User: The target is a polymerase beta nucleotidyltransferase domain-containing protein from the unclassified Parcubacteria group.

Target sequence: MNLTKKQLKELEKCFKKEPLVKLAYLFGSQATGDTGPLSDYDFAVYADTNDKKESFYLKCRLNGCITGILHTDKVDVVMLDHSDSPVLKYNAIVDGILLYEQEPYKVQVEPRVMNEYFDYTQNMIRHQLTNLTI

Starting nanobody, numbered sequentially along the chain: EVQLVESGGGVVQPGRSLRLSCAASGFTFIYYDMHWVRQAPGKGLEWIGNINVLDTEKYNPSLKSLVTISRDDSTNTLYLQMNSLRAEDTAIYYCARRRGGYGSGLGGLDSWGKGTLVTVSS

Predicted structure:
């Protein structure tokens, strides 16, 4: 089931009312429109905070606002500022739909995510090559 | 299959207006930022502007007063309205979409139409 234009505009308001939110993406199966009956709505959010408690409470407030708009509990909010998954962050910015941004955060954050992903994949290749030489 | 098909090009006289259309298929149109880009003979690509998923428009500052971009999500169609056409507006006009959230301007344009030729001539 695809989001409506009205829902996209309402989702933007969820992000806009949170001063800490600098970028927000919809990603995963809902971003491609290829959804099954139990598909989750996956959101990736960059918040300008180093405080893990602040980020957690923000995640909870966003989840509440989003579930109210989408009328489903099948919502996952991933905080890009605290995620340890380079692959997840890469997929969110490359394949996701940008729903909200503040300048200049897009041009600052996306290159860092890309560099982290490339460093991760380079290290995985090096590890596999080392294992193959035994 | 992602398809973008431009139409509405042709020969027009200077000072006239022209509206180009781009018919989109093979993807969920409302999820993508849609762009217009042109290429004049012997020149590089020039970004004209875009309209995002929230209907916010951005334009190349050099063209802002001459063009308007709109989208009709009910027909999956992107439009470019051009006014007061000049000889230097002669170009192939391309419709494109932006892949995901990555990139800006010409960056991240992952699917392009074949273009429609606009010739402004007396």
């Amino acid at each position: 089931m695809n989001l409506t234009k009205k829902q996209l505009k309402e989702l933007e308001k969820c992000f806009k009312k949170e001063p800490l939110v600098k970028l927000a993406y919809l990603f995963g199966s809902q971003a491609t429109g290829d959804t099954g009956p139990l598909s989750d709505y996956d959101f990736a959010v960059y918040a300008d905070t180093n405080d893990k408690k602040e980020s957690f409470y923000l995640k909870c407030r966003l989840n509440g606002c989003i579930t109210g708009i989408l009328h489903t509990d099948k919502v996952d909010v991933v905080m890009l500022d605290h995620s340890d998954s380079p692959v997840l962050k890469y997929n969110a910015i490359v394949d996701g739909i940008l729903l909200y941004e503040q300048e200049p955060y897009k041009v600052q954050v996306e290159p860092r995510v890309m560099n982290e992903y490339f460093d991760y994949t380079q290290n995985m290749i090096r590890h596999q090559l080392t294992n193959l030489t035994i | 299959e992602v398809q973008l098909v431009e139409s509405g090009g042709g020969v027009v006289q200077p000072g006239r207006s022209l509206r180009l259309s781009c018919a989109a298929s093979g993807f969920t149109f409302i999820y993508y930022d849609m762009h217009w880009v042109r290429q004049a003979p012997g020149k590089g690509l020039e970004w004209i502007g875009n309209i995002n998923v929230l209907d916010t428009e951005k334009y190349n500052p050099s063209l802002k007063s001459l063009v308007t971009i709109s989208r009709d999500d009910s027909t999956n169609t992107l439009y470019l309205q051009m006014n007061s056409l000049r000889a230097e507006d002669t170009a192939i006009y391309y419709c494109a979409r932006r892949r995901g959230g990555y990139g800006s301007g010409l960056g991240g344009l992952d699917s392009w139409g074949k273009g429609t030729l606009v010739t402004v001539s007396s």

Model: All structures and binding outcomes here are computed predictions, not measurements.

User: The first variant makes two nanobody swaps, Thr28Leu in CDR1 and Gly101Ala in CDR3. Thr28 has no steady target contact, while Gly101's backbone hydrogen-bonds to target Lys106. Does the pair improve or worsen binding?

Model: It improves predicted binding and becomes the incumbent, the design to build on. Ala101 keeps that bond, packs against target Tyr25 and Leu98, and forms backbone-to-backbone hydrogen bonds with target Ile93 and Gly96. Leu28 grazes target Asn2, and binder Leu54 gains contact with target Leu99. Alanine's methyl may fill a small gap and steady the loop, though neither swap is tested alone.

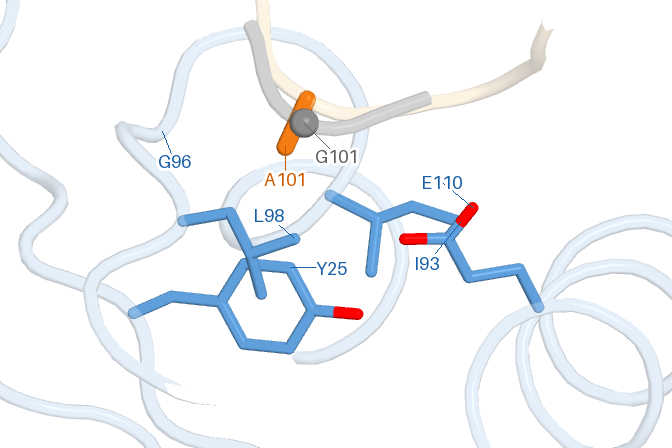
Gly101Ala near target Tyr25, Ile93, Gly96 and Leu98, with the old side chain gray, the new one orange and target residues blue. Each close-up shows one of several predicted models, with close polar atoms joined by dashes; the text counts only contacts that most of the models share.

User: Binder Ile30 brushes target Leu3, Thr4, Lys5 and Leu8. Binder Tyr102 shares a backbone hydrogen bond with target Ile93 and packs against it, Glu110 and Met114. Binder Gly103's backbone bonds to target Lys106 and Glu110. Give a verdict on Ile30Met, Tyr102Arg and Gly103Gln together: tighter, looser or the same?

Model: Far looser, by prediction. No reliable binding arrangement emerges. Putting a charge where the ring lies against hydrophobic residues could be costly, but any of the swaps may contribute.

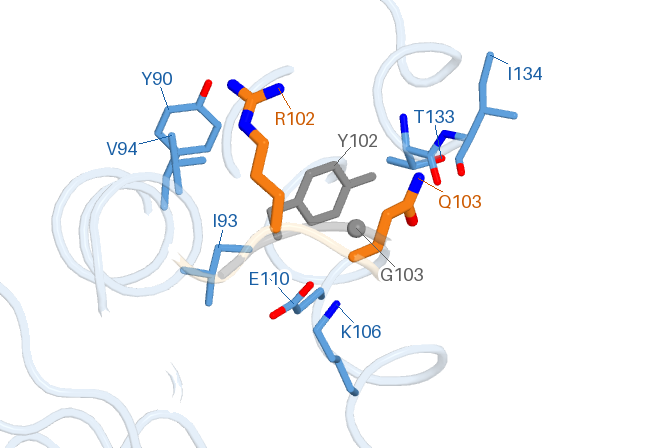
Tyr102Arg and Gly103Gln, with target Ile93, Val94, Lys106 and Glu110.

User: Might Tyr102Asn alone, replacing that ring beside target Ile93 and Met114, bind more poorly?

Model: Yes, much poorer binding is expected, and the nanobody's placement becomes uncertain. Asparagine offers the same backbone groups, so the loss probably comes from removing the broad aromatic surface.

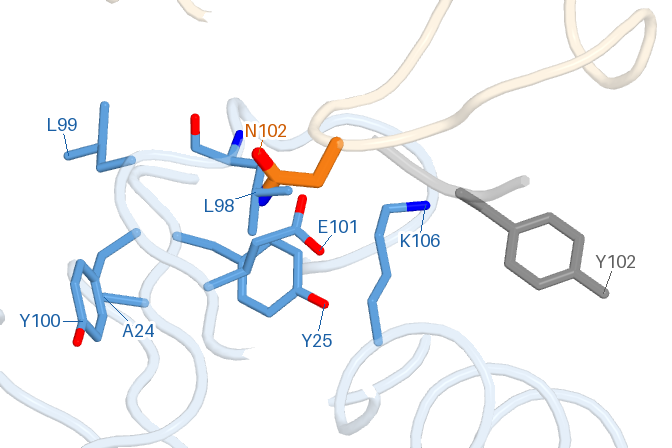
Tyr102Asn laid onto the incumbent's pose, with target Tyr25, Leu98 and Lys106.

User: In CDR1, Leu28 grazes target Asn2, while Tyr31 rests against target Asn2, Leu3 and Ile97 and hydrogen-bonds to Leu3's backbone. Any binding penalty from Leu28Phe with Tyr31His?

Model: Yes, a predicted penalty. Phe28 packs against target Asn2, and binder Val53 gains target Leu8. His31 keeps the tyrosine's contacts except target Ile97. The smaller, more polar ring may cover that hydrophobic spot less well, although Phe28 could share the blame.

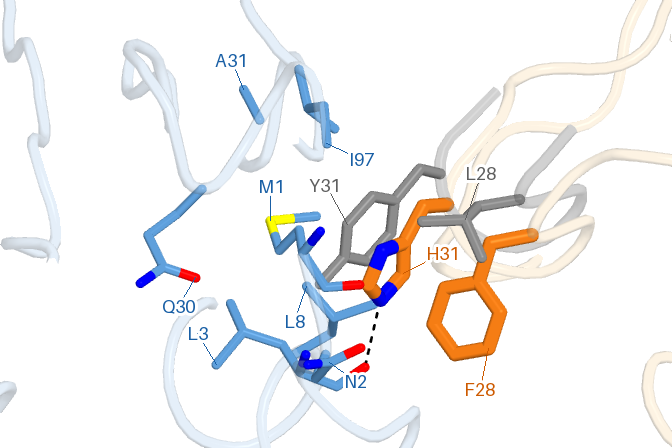
Tyr31His and Leu28Phe, with target Asn2, Leu3, Leu8 and Ile97.

User: Leu54 in CDR2 nestles among target Leu8, Lys9, Glu12 and Leu99. Can you tell me whether Leu54Arg improves or worsens binding?

Model: It greatly worsens predicted binding, leaving no dependable pose. Although target Glu12 offers an opposite charge, arginine probably suits neither the neighboring leucines nor the positive Lys9.

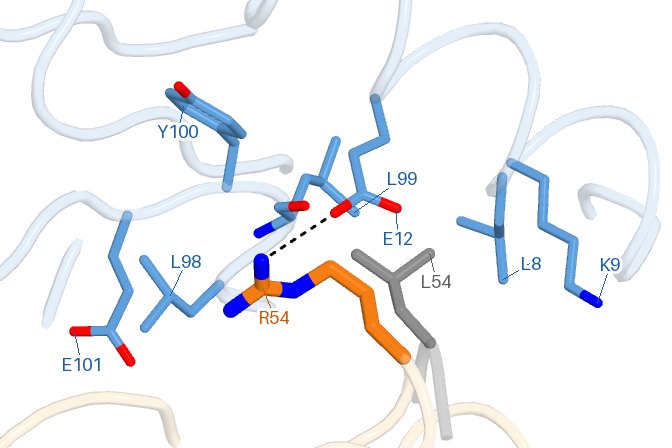
Leu54Arg, with target Leu8, Lys9, Glu12 and Leu99.

User: Binder Ala101 sits against target Tyr25 and Leu98, its backbone bonded to target Ile93, Gly96 and Lys106. Is Ala101Tyr tighter, looser or the same?

Model: Much looser in the prediction, with no trustworthy structure to inspect. A space that accepts a methyl likely cannot take a ring without pulling those backbone bonds apart.

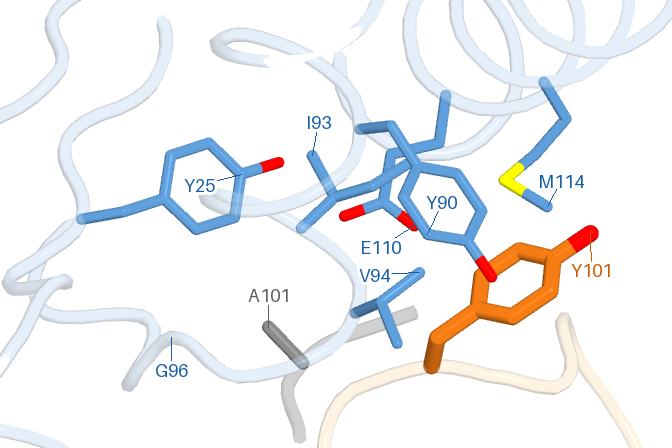
Ala101Tyr laid onto the incumbent's pose, with target Tyr25, Ile93 and Gly96.

User: Binder Gly103 holds target Lys106 and Glu110 through its backbone. Might Gly103Met be expected to bind more poorly?

Model: Yes, poorer binding is expected. Met103 makes no lasting target contact, and binder Ala101 loses target Leu98, though binder Ile30 settles against target Thr4. Glycine's size and flexibility may be what let the backbone reach its partners.

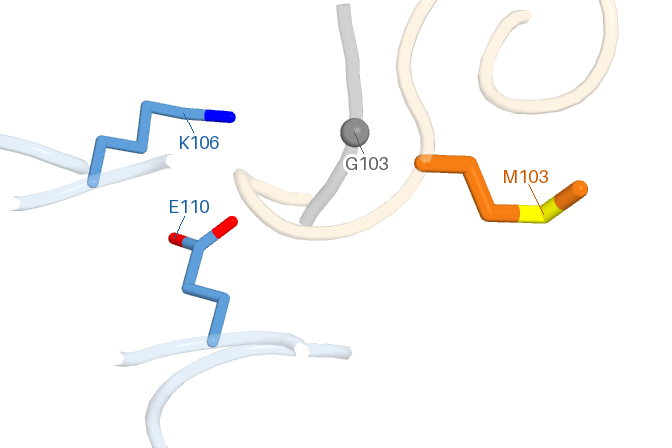
Gly103Met, with target Lys106 and Glu110.

User: In the binder, Gly100 skims target Ile93 through Gly96, Ile30 brushes the target's N-terminal stretch, and Gly103 makes those same backbone bonds. Any penalty from combining Ile30Trp, Gly100Tyr and Gly103Ser?

Model: Yes, a large predicted penalty, and the complex cannot be modelled with confidence. Every swap adds bulk near the target, so crowding is plausible, but their effects cannot be separated.

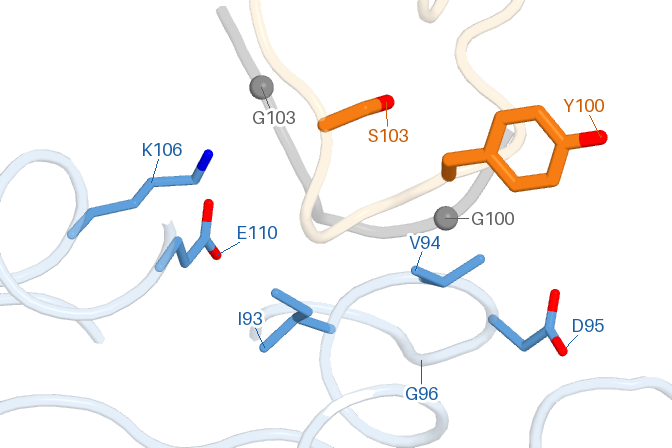
Gly100Tyr and Gly103Ser laid onto the incumbent's pose, with target Ile93 through Gly96, Lys106 and Glu110.

User: Does Gly100Gln alone, replacing the CDR3 glycine that skims target Ile93 through Gly96, improve or worsen binding?

Model: It sharply worsens predicted binding, and no clear pose results. Light contact need not mean spare room: a side chain here may collide with the target or disfavor a bend that glycine allows.

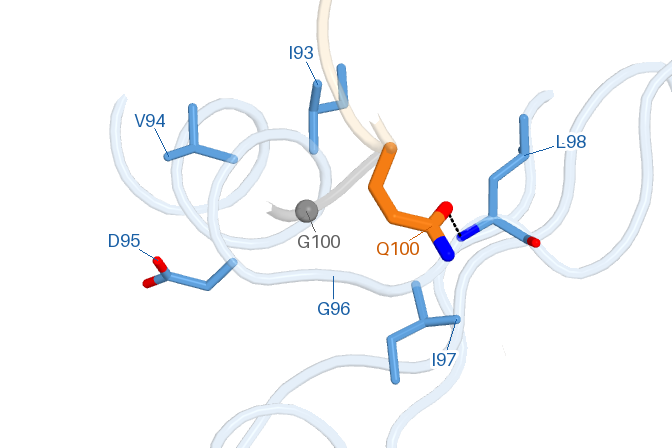
Gly100Gln, with target Ile93 through Leu98.

User: Ile30 in CDR1 only lightly touches target Leu3, Thr4, Lys5 and Leu8. What is the verdict on Ile30Pro: tighter, looser or the same?

Model: Looser, as modelled. Pro30 grazes only target Lys5, and its neighbor Tyr31 loses target Ile97 while gaining Met1 and Leu8. Proline's constrained backbone may reshape the loop and redirect the tyrosine.

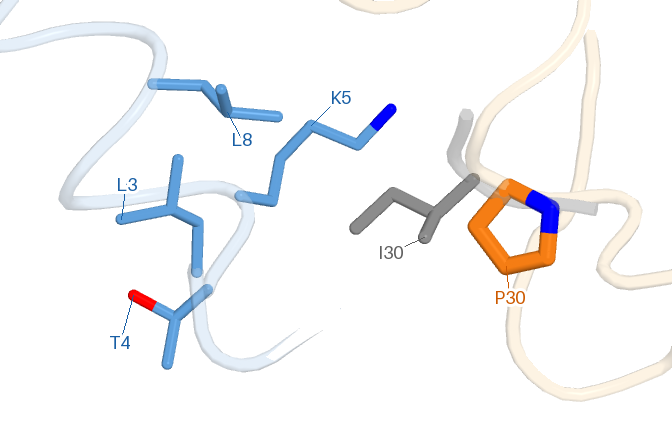
Ile30Pro, with target Leu3, Thr4, Lys5 and Leu8.

User: Returning to binder Leu54, among target Leu8, Lys9, Glu12 and Leu99, might Leu54Tyr bind more poorly?

Model: Yes, weaker binding is predicted. Tyr54 keeps those contacts and hydrogen-bonds to target Leu99's backbone, but the nanobody shifts. Binder Tyr31 gains target Leu8 and Leu26, and binder Arg98 replaces binder Lys58 in a salt bridge to target Glu101. Meanwhile, binder Val53 loses target Ile97 and binder Ala101 loses target Tyr25. Accommodating the larger ring seems to cost more than the new contacts repay.

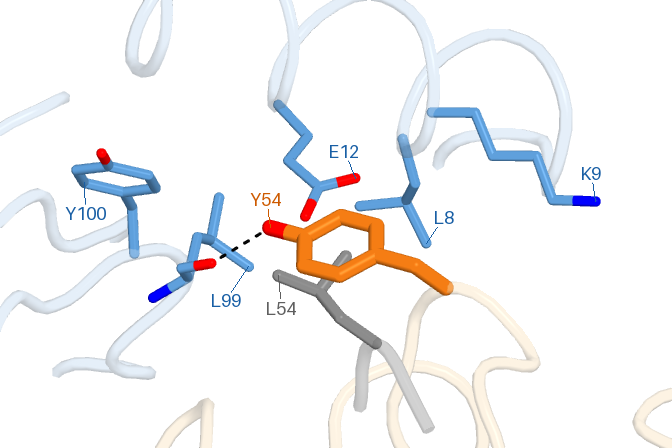
Leu54Tyr, with target Leu8, Lys9, Glu12 and Leu99.

User: Asp55 in CDR2 forms salt bridges with target Lys5 and Lys9. Any binding penalty from Asp55Pro?

Model: Yes, a heavy one is predicted, with the binding geometry unresolved. Proline removes the charge that complements those helix lysines and also restricts the backbone. Either could explain the loss.

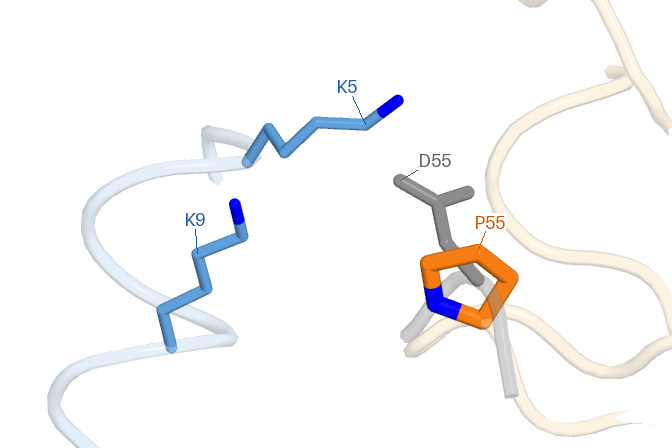
Asp55Pro, with target Lys5 and Lys9.

User: Arg98 in CDR3 has no steady target contact in the incumbent. Can you tell me whether Arg98Lys improves or worsens binding?

Model: It improves predicted binding, so this variant becomes the incumbent. Lys98 has no steady partner either, though binder Ile30 now packs against target Thr4. The charge is unchanged, and the contacts do not clearly explain the gain.

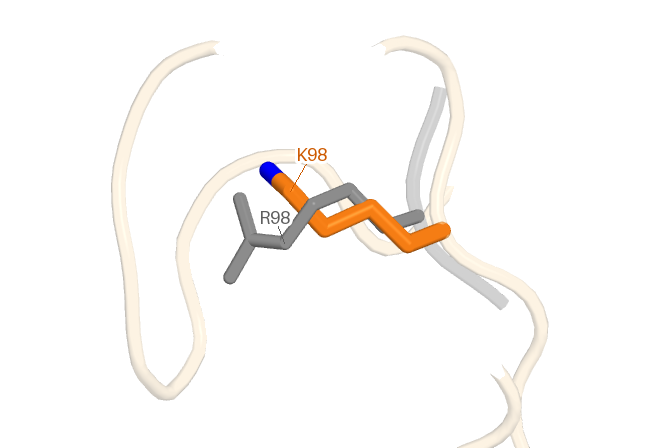
Arg98Lys, with no target residue close enough to be drawn.

User: Lys58 in CDR2 pairs with target Glu101. Binder Ala101 fits against target Tyr25 and Leu98, and both it and binder Gly103 make backbone bonds to the target. Are Lys58Asn, Ala101Lys and Gly103Ser together tighter, looser or the same?

Model: Far looser, the prediction says, and it yields no convincing pose. Losing the salt bridge, forcing a long charged chain into alanine's space and restricting the loop could each contribute.

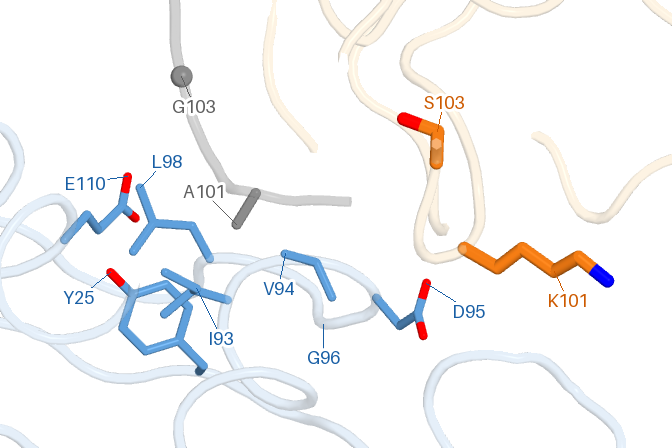
Ala101Lys and Gly103Ser laid onto the incumbent's pose, with target Tyr25, Ile93, Leu98 and Glu110.

User: Binder Leu28 now packs against target Asn2. In CDR3, Arg99 forms a salt bridge with target Asp95, and Gly107 has no steady target contact. Any penalty from Leu28Thr, Arg99Lys and Gly107Glu?

Model: None; it is a predicted bonus, and all three swaps enter the incumbent. Thr28 and Glu107 make no lasting target contact, Lys99 only grazes target Val94 and Asp95, and binder Tyr31 gains target Leu8. With a salt bridge gone, the contacts explain little, and no single swap can take the credit.

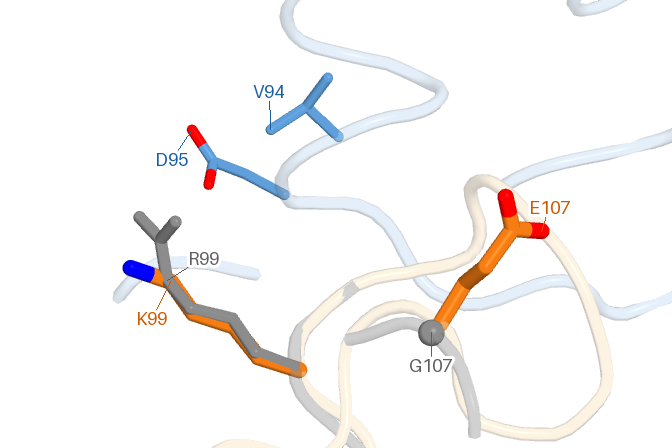
Arg99Lys and Gly107Glu, with target Val94 and Asp95.

User: Which design ranks highest overall?

Model: This incumbent, which is predicted to bind far better than the start. It carries Arg98Lys, Arg99Lys, Gly101Ala and Gly107Glu, with position 28 back to threonine, and its interface is modelled with confidence.

Its sequence: EVQLVESGGGVVQPGRSLRLSCAASGFTFIYYDMHWVRQAPGKGLEWIGNINVLDTEKYNPSLKSLVTISRDDSTNTLYLQMNSLRAEDTAIYYCARKKGAYGSGLEGLDSWGKGTLVTVSS

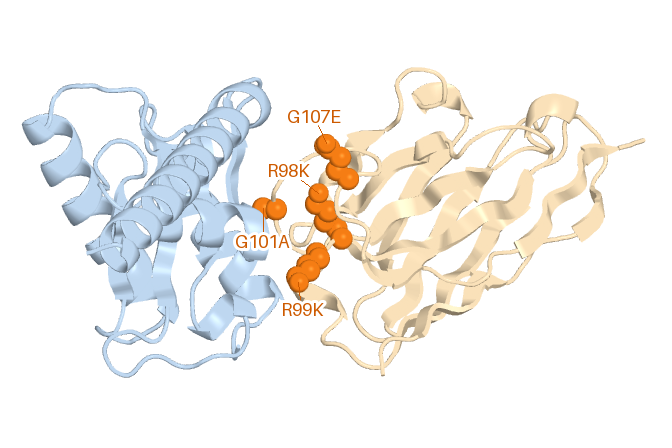
The whole final complex, with the target pale blue, the binder pale orange and side chains that differ from the start as orange spheres.

User: What does this target want from a binder?

Model: In CDR3, the predictions favor an aromatic ring flanked by very small residues. Binder Tyr102 covers target Ile93, Glu110 and Met114, while binder Ala101 fits against target Tyr25 and Leu98. Glycines at binder positions 100 and 103 probably let the loop lie close enough for its backbone hydrogen bonds.

In the other loops, they favor Tyr31 against the target's N-terminus and Ile97, Val53 against that same isoleucine, and a medium-sized hydrophobic Leu54 beside target Leu8 and Leu99. Complementary charges complete the modelled interface: binder Asp55 meets target Lys5 and Lys9, framework Asp73 meets target Lys5, and binder Lys58 meets target Glu101. The top design also has lysines at 98 and 99 and glutamate at 107, though only Lys98 is tested alone.

The predictions argue against replacing binder Gly100 or Gly103, adding bulk at 101, removing the ring at 102, putting arginine or tyrosine at 54, and placing proline at 30 or 55.